The target is the CRISPR-associated endoribonuclease Cas2 from Thermotogales, or possibly one domain of it: MSRRILLVYDVNEKRVAKVHRLLLRYLVWRQNSTFEGKLTNGAIKEMIRKISRYIKPEENDGVAIYYLSSKDSVTVEILGTDKGNKFSNFIE

The starting design is an 86-residue minibinder: SSEELLEEIRRKLEEMVKANDIDEIIRLFREMMELAPRLNPEQVEELKRILREEAKKANPKNRHFVVTLMYVFEKMVEVAVREREQ

In silico complex, binder last:
Amino acid sequence: MSRRILLVYDVNEKRVAKVHRLLLRYLVWRQNSTFEGKLTNGAIKEMIRKISRYIKPEENDGVAIYYLSSKDSVTVEILGTDKGNKFSNFIE
Amino acid sequence: SSEELLEEIRRKLEEMVKANDIDEIIRLFREMMELAPRLNPEQVEELKRILREEAKKANPKNRHFVVTLMYVFEKMVEVAVREREQ
């Protein structure tokens, strides 16, 4: 069973090319730091396992994986720094 | 004109923070991404202020999603302006 995904990343330039090349194996690149596609749960698990090796939270690397299974809500899985949460904290 | 461009982006941001439909949020994000490379540096600084204002108004249901897309948008705009000035 496939799940619709929107993936957002913000990764240090030292590692971003590796992450981008890995993501191209699983998803379609749309714009800048966003990818989209449909993946089985197994493919999602494999993708996360592989890209996690390149994510350094201490250097503010972050990936947000949005599961677009509903018309009016999403769920999210975060690898490394939660950029949405961090951005929100600076404006409050 | 460039003034109309920033106002159009502002209107899309206002729609985005109110929206409940995920595909509508994504559509608005993509439309803003298409417009933003045409902004000048002064407009980019104003846009950052607008983004922070609108982020506070984001629908709690989808706030994380909307705010993360705003973050990506801000980053893209910064890069586009920097590249154009080279």

The site is a set of target strands carrying L6, V8, D10, T34 and Y66, bordered by a loop around K71 to V74, a polar stretch from R30 to S33, and helical residues including F87 and I91. The binder meets it mainly with helices 2 and 4, while helix 3 reaches the target's F87 and I91. All structures and binding outcomes here come from computation, and none has been measured.

Trial 1. What is the verdict on I22A+F65R?

Prediction: Strongly detrimental, and the starting design stays. Binder I22, in helix 2, lies along target K71 to V74 and makes a backbone hydrogen bond with K71. Binder F65, in helix 4, rests against target Y66 and V74. The variant cannot be placed reliably on the target. Alanine removes most of one hydrophobic side chain and arginine brings charge to the same patch, so either mutation could be responsible.

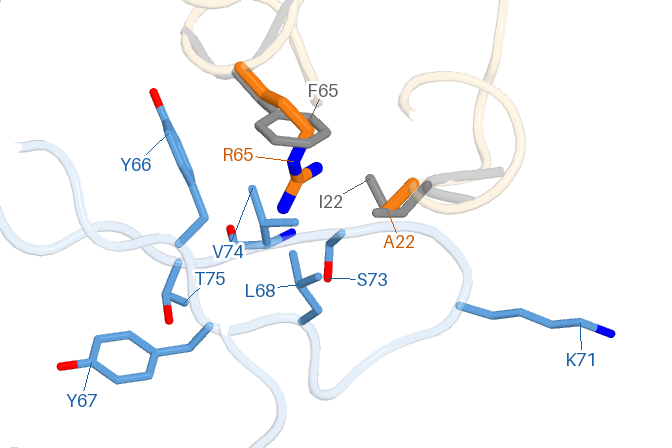
I22A+F65R laid onto the earlier design's pose near target Y66, K71 and V74, with old side chains gray, new ones orange and target residues blue. These views use one predicted model apiece and draw its polar contacts as dashes; the text counts only contacts that most of the models share.

Trial 2. Does binding survive V72F intact?

Prediction: Yes, essentially unchanged, and the mutation is not kept. Binder V72, in helix 4, touches target V8. Phenylalanine keeps that contact and extends to target Y9, D10 and K83. Elsewhere, contacts both form and break, with binder F29 leaving target T34. There seems to be room for a ring, but no net reward for it.

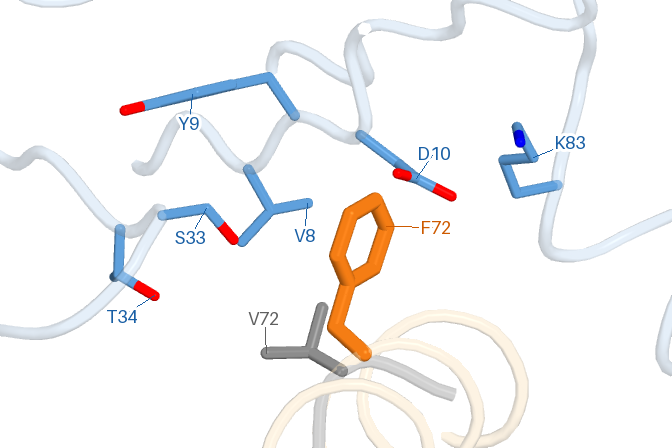
V72F with target V8, Y9, D10 and K83.

Trial 3. Where does R30L stand relative to the best design so far?

Prediction: Ahead, and it becomes the best design so far. Binder R30, in helix 2, forms a salt bridge with target E36 but also sits close to the target's own R30. Leucine gives up the bridge and nestles against target R30 and Q31. Replacing repulsion between positive charges with a neutral contact probably outweighs the lost ion pair.

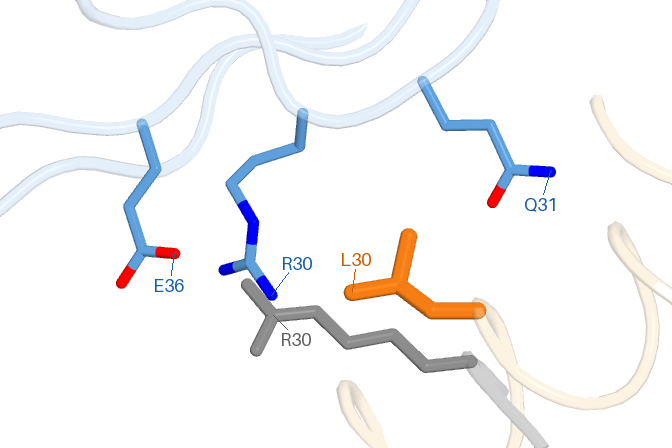
Binder R30L with target R30, Q31 and E36.

Trial 4. Could N20Q+V72E weaken the interaction?

Prediction: Yes, severely, and both mutations are dropped. Binder loop residue 20 only grazes target K71 and D72, whether asparagine or glutamine. Binder E72 still touches target V8 and adds a hydrogen bond to target S33, while the link from binder N62 to the backbone of target D72 is lost. Putting a charge against hydrophobic V8, where valine and phenylalanine both fit, is the likelier cause, though neither mutation is tested alone.

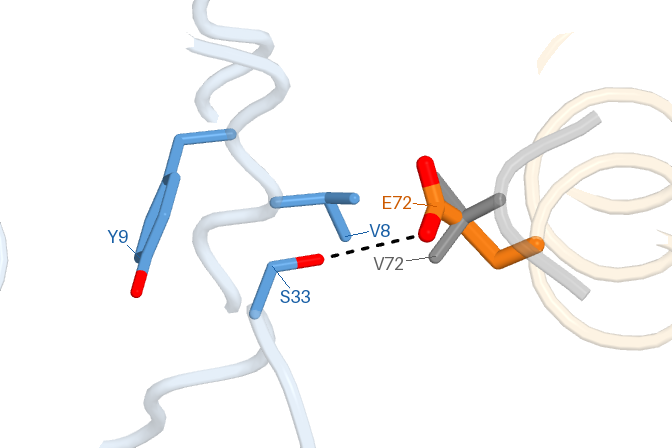
V72E with target V8, Y9 and S33.

Trial 5. Is E74V an upgrade or a downgrade?

Prediction: Neither, and it is not kept. Binder E74, in helix 4, only brushes target F87, and valine makes no lasting contact with the target. This position appears too peripheral for the loss of its charge to matter.

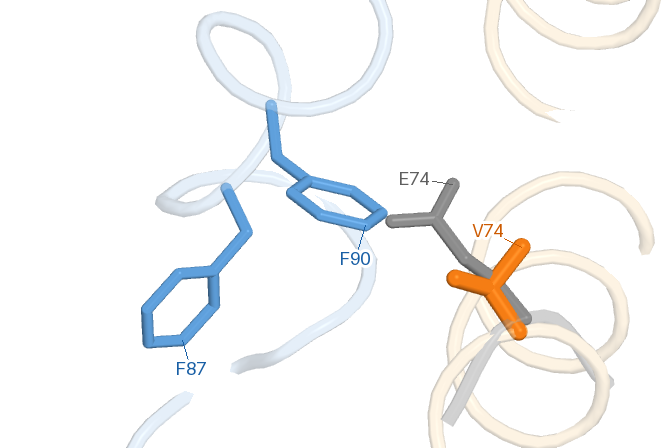
E74V with target F87 and F90.

Trial 6. What is the verdict on F65L?

Prediction: Detrimental, so F65 stays. In the best design so far, this binder ring spans target L6, Y66 and V74, whereas leucine reaches only Y66. Binder I22 also loses touch with target S73, and binder N62 loses its hydrogen bond to target D72. Hydrophobic character alone seems insufficient here, probably because it takes a broad ring to fill the space.

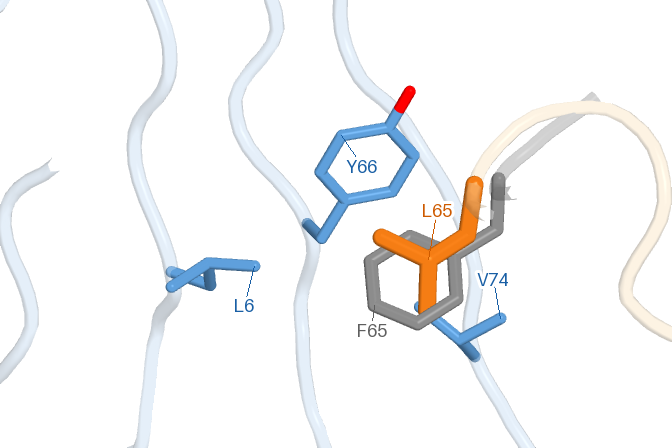
F65L with target L6, Y66 and V74.

Trial 7. Does binding survive F29Y intact?

Prediction: Yes, and it improves, so Y29 joins L30 in the best design so far. Binder F29, in helix 2, leans on target T34. Tyrosine preserves that contact and adds a hydrogen bond to the same threonine. The gain plausibly comes from supplying a polar partner without sacrificing the ring.

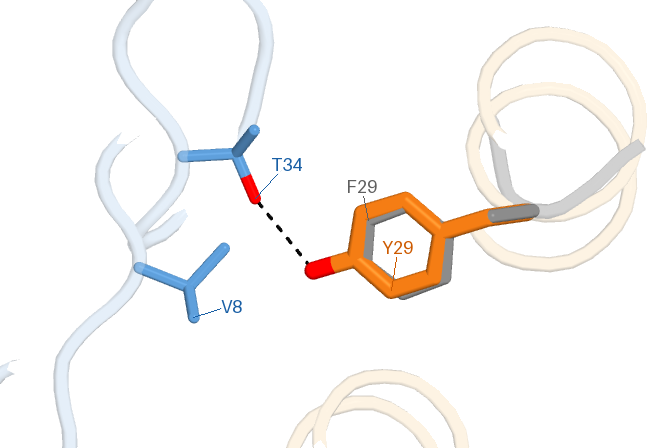
F29Y with target V8 and T34.

Trial 8. Where does L69A stand relative to the best design so far?

Prediction: Far behind, and L69 stays. This leucine in binder helix 4 makes only glancing contact with target L6 and V8, yet the alanine variant has no dependable modelled placement. The direct contacts do not explain so large an effect. Leucine may fill space between the larger interface residues or support the binder's own helices.

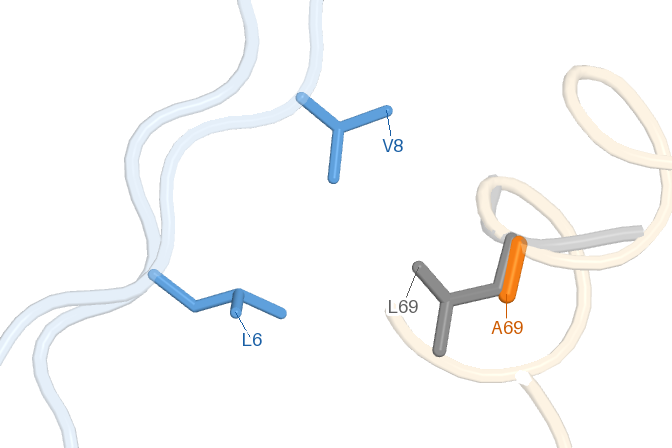
L69A with target L6 and V8.

Trial 9. Could I26Y+H64F weaken the interaction?

Prediction: Yes, severely, and neither is kept. Binder I26, in helix 2, sits against target L6. Binder H64, in helix 4, hydrogen-bonds to target Y66 and D82 and also touches V76 and G84. With both mutations, no convincing complex emerges. Tyrosine may crowd the space beside L6, and phenylalanine cannot make histidine's side-chain hydrogen bonds, but the two effects cannot be separated.

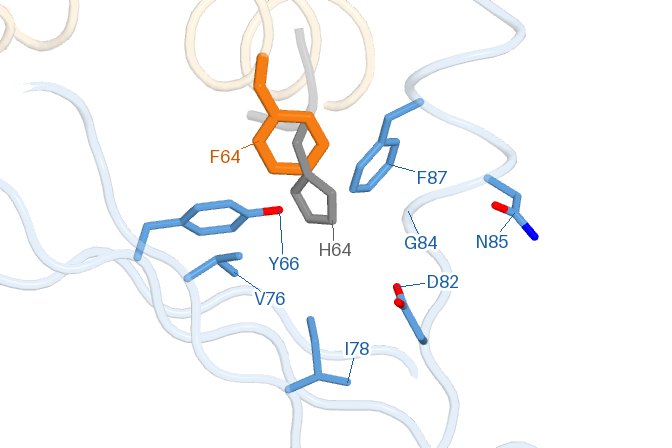
H64F with target Y66, V76, D82 and G84.

Trial 10. Is I22L+M33F an upgrade or a downgrade?

Prediction: A sideways move, and the pair is not kept. Binder L22 retains isoleucine's contacts along target K71 to V74, including the backbone hydrogen bond, and also reaches L68. In helix 2, binder M33 touches target N32, and phenylalanine adds Q31. Other contacts come and go. Both positions appear to tolerate these hydrophobic replacements, at least together.

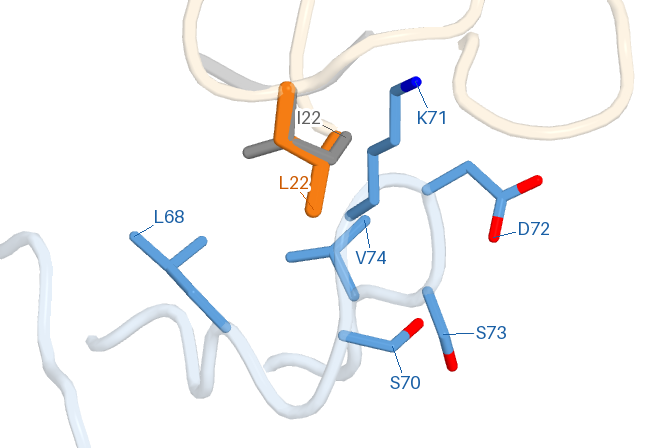
I22L with target L68 and K71 to V74.

Trial 11. What is the verdict on D23V+M33T?

Prediction: Detrimental, and both are dropped. Binder D23, in helix 2, forms a salt bridge with target R4, while valine merely skims target K71. Binder T33 trades methionine's contact with target N32 for a hydrogen bond to Q31. The lost salt bridge is a reasonable suspect, but threonine, which is less suited to helices than methionine, may share the blame.

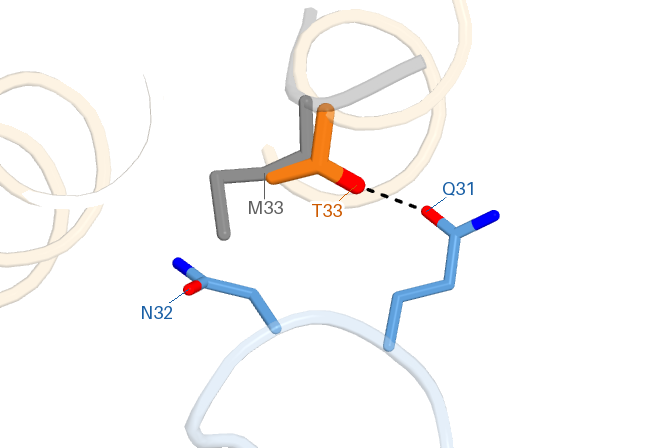
M33T with target Q31 and N32.

Trial 12. Does binding survive M76F intact?

Prediction: Yes, at about the same level, and it is not kept. Binder M76, in helix 4, touches target N32, and phenylalanine does just the same. A bulkier hydrophobic group apparently has nothing extra to offer this polar loop.

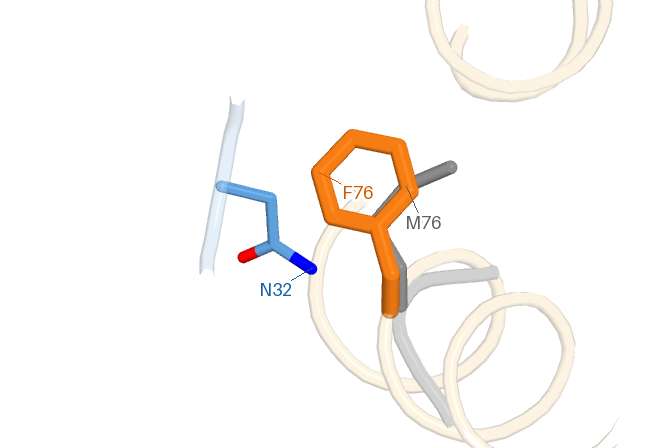
M76F with target N32.

Trial 13. Where does L51M+R52Y stand relative to the best design so far?

Prediction: Level with it, so neither is carried forward. Both positions lie in binder helix 3. L51 has marginal contact with target F87, and methionine has none that persists. Binder R52 lies against target F90, as does the tyrosine replacing it. Either arginine's long side chain or an aromatic ring seems able to cover that surface.

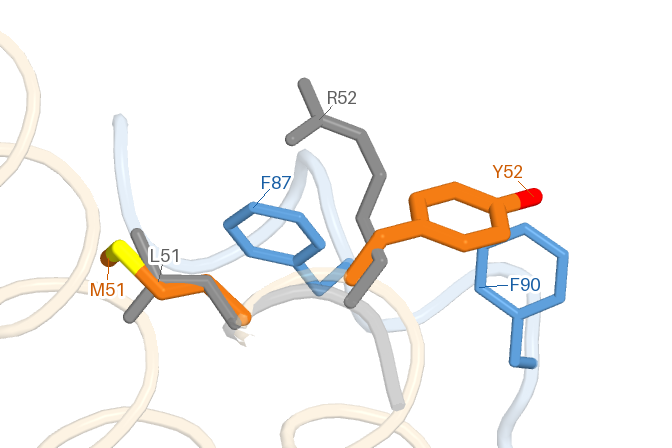
L51M+R52Y with target F87 and F90.

Trial 14. Could M33N weaken the interaction?

Prediction: Unlikely; it should stay similar, and the best design so far is unchanged. Where binder M33 simply touches target N32, asparagine hydrogen-bonds to it and rests against Q31. An amide suits these polar neighbors, but the new bond may only repay the cost of shedding water and losing methionine's contact.

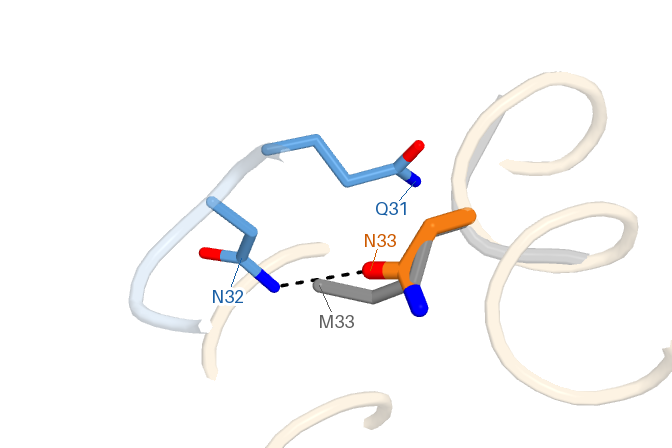
M33N with target Q31 and N32.

Trial 15. Is I26Q+M33F an upgrade or a downgrade?

Prediction: A large downgrade, and both are dropped. Binder Q26 still touches target L6 and gains a hydrogen bond to target E36, while binder F33 meets target Q31 and N32. Elsewhere, binder K61 no longer leans on target D72. Because M33F is tolerated alongside I22L, suspicion falls on I26Q: a polar amide is probably a poor replacement for isoleucine against L6, even with a hydrogen bond.

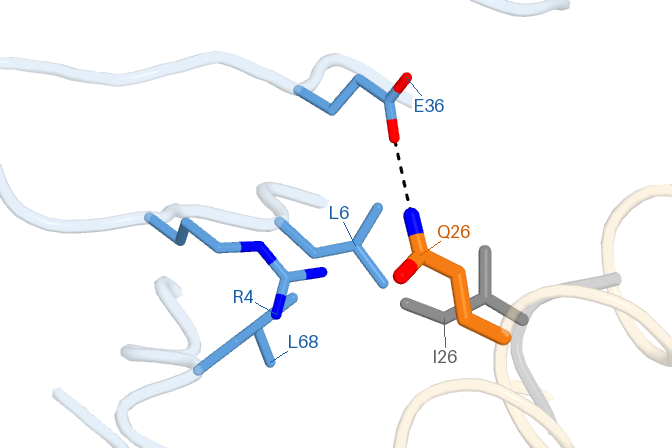
I26Q with target R4, L6, E36 and L68.

Trial 16. What is the verdict on M33N+M76D?

Prediction: Beneficial, and both are kept. Binder N33 again touches target Q31 and hydrogen-bonds to N32. Binder D76 keeps methionine's contact with target N32 and adds hydrogen bonds to the side chain and backbone of target S33. Binder L30 also gains a backbone hydrogen bond to target Q31, and binder R63 forms a salt bridge with target E92. Since M33N alone is neutral, the gain points to M76D, possibly in cooperation with N33. A short carboxylate seems to match the loop's hydrogen-bond donors in a way that methionine and phenylalanine cannot.

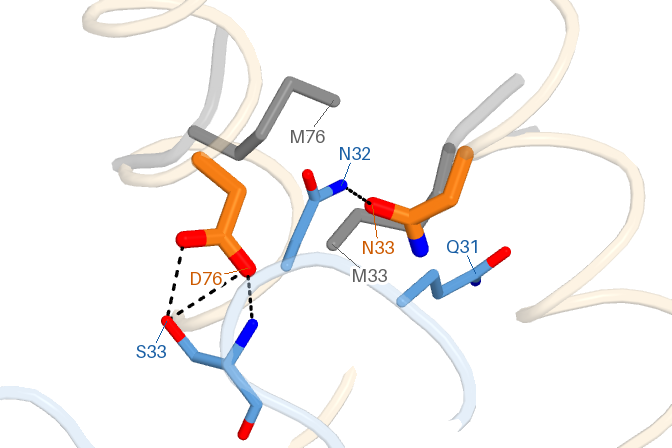
M33N+M76D with target Q31, N32 and S33.

The best design overall carries F29Y+R30L+M33N+M76D. It is predicted to bind far better than the starting design, with a confidently modelled interface.

Its sequence is: SSEELLEEIRRKLEEMVKANDIDEIIRLYLEMNELAPRLNPEQVEELKRILREEAKKANPKNRHFVVTLMYVFEKDVEVAVREREQ

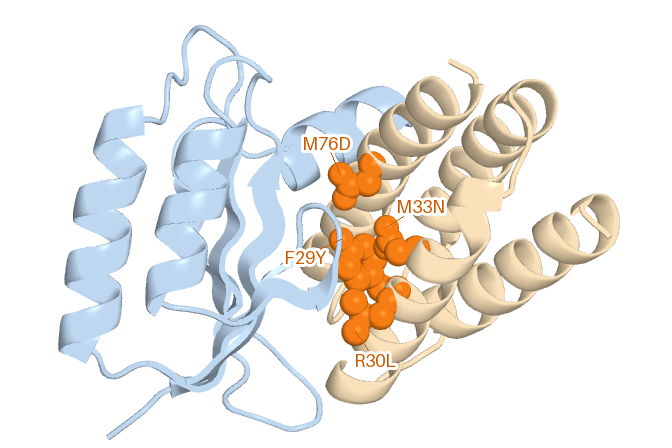
The whole final complex, with the target pale blue, the binder pale orange and the side chains that differ from the start as orange spheres.

For this target, the predictions favor a hydrophobic center with well-matched polar groups around it. The center calls for an aromatic ring at binder position 65 against target L6, Y66 and V74, leucine at 69, and nonpolar side chains at 26 and 72 facing target L6 and V8. Isoleucine or leucine suits binder position 22 along the target's K71 to V74 loop.

Around that center, the predictions favor binder tyrosine at 29 for target T34, leucine at 30 beside target R30, and aspartate at 76 for target S33, tested together with asparagine at 33. Binder D23, paired with target R4, and H64, bonded to target Y66 and D82, are sensible to retain, although each is mutated only as part of a pair. Binder positions 33, 51, 52 and 74 appear more forgiving.

The predictions argue against shrinking binder residues 65 or 69 and against placing a positive charge beside target R30. Less directly, they also discourage polar or charged side chains at 26 and 72, where a new hydrogen bond does not appear to make up for a poor match to the hydrophobic surface.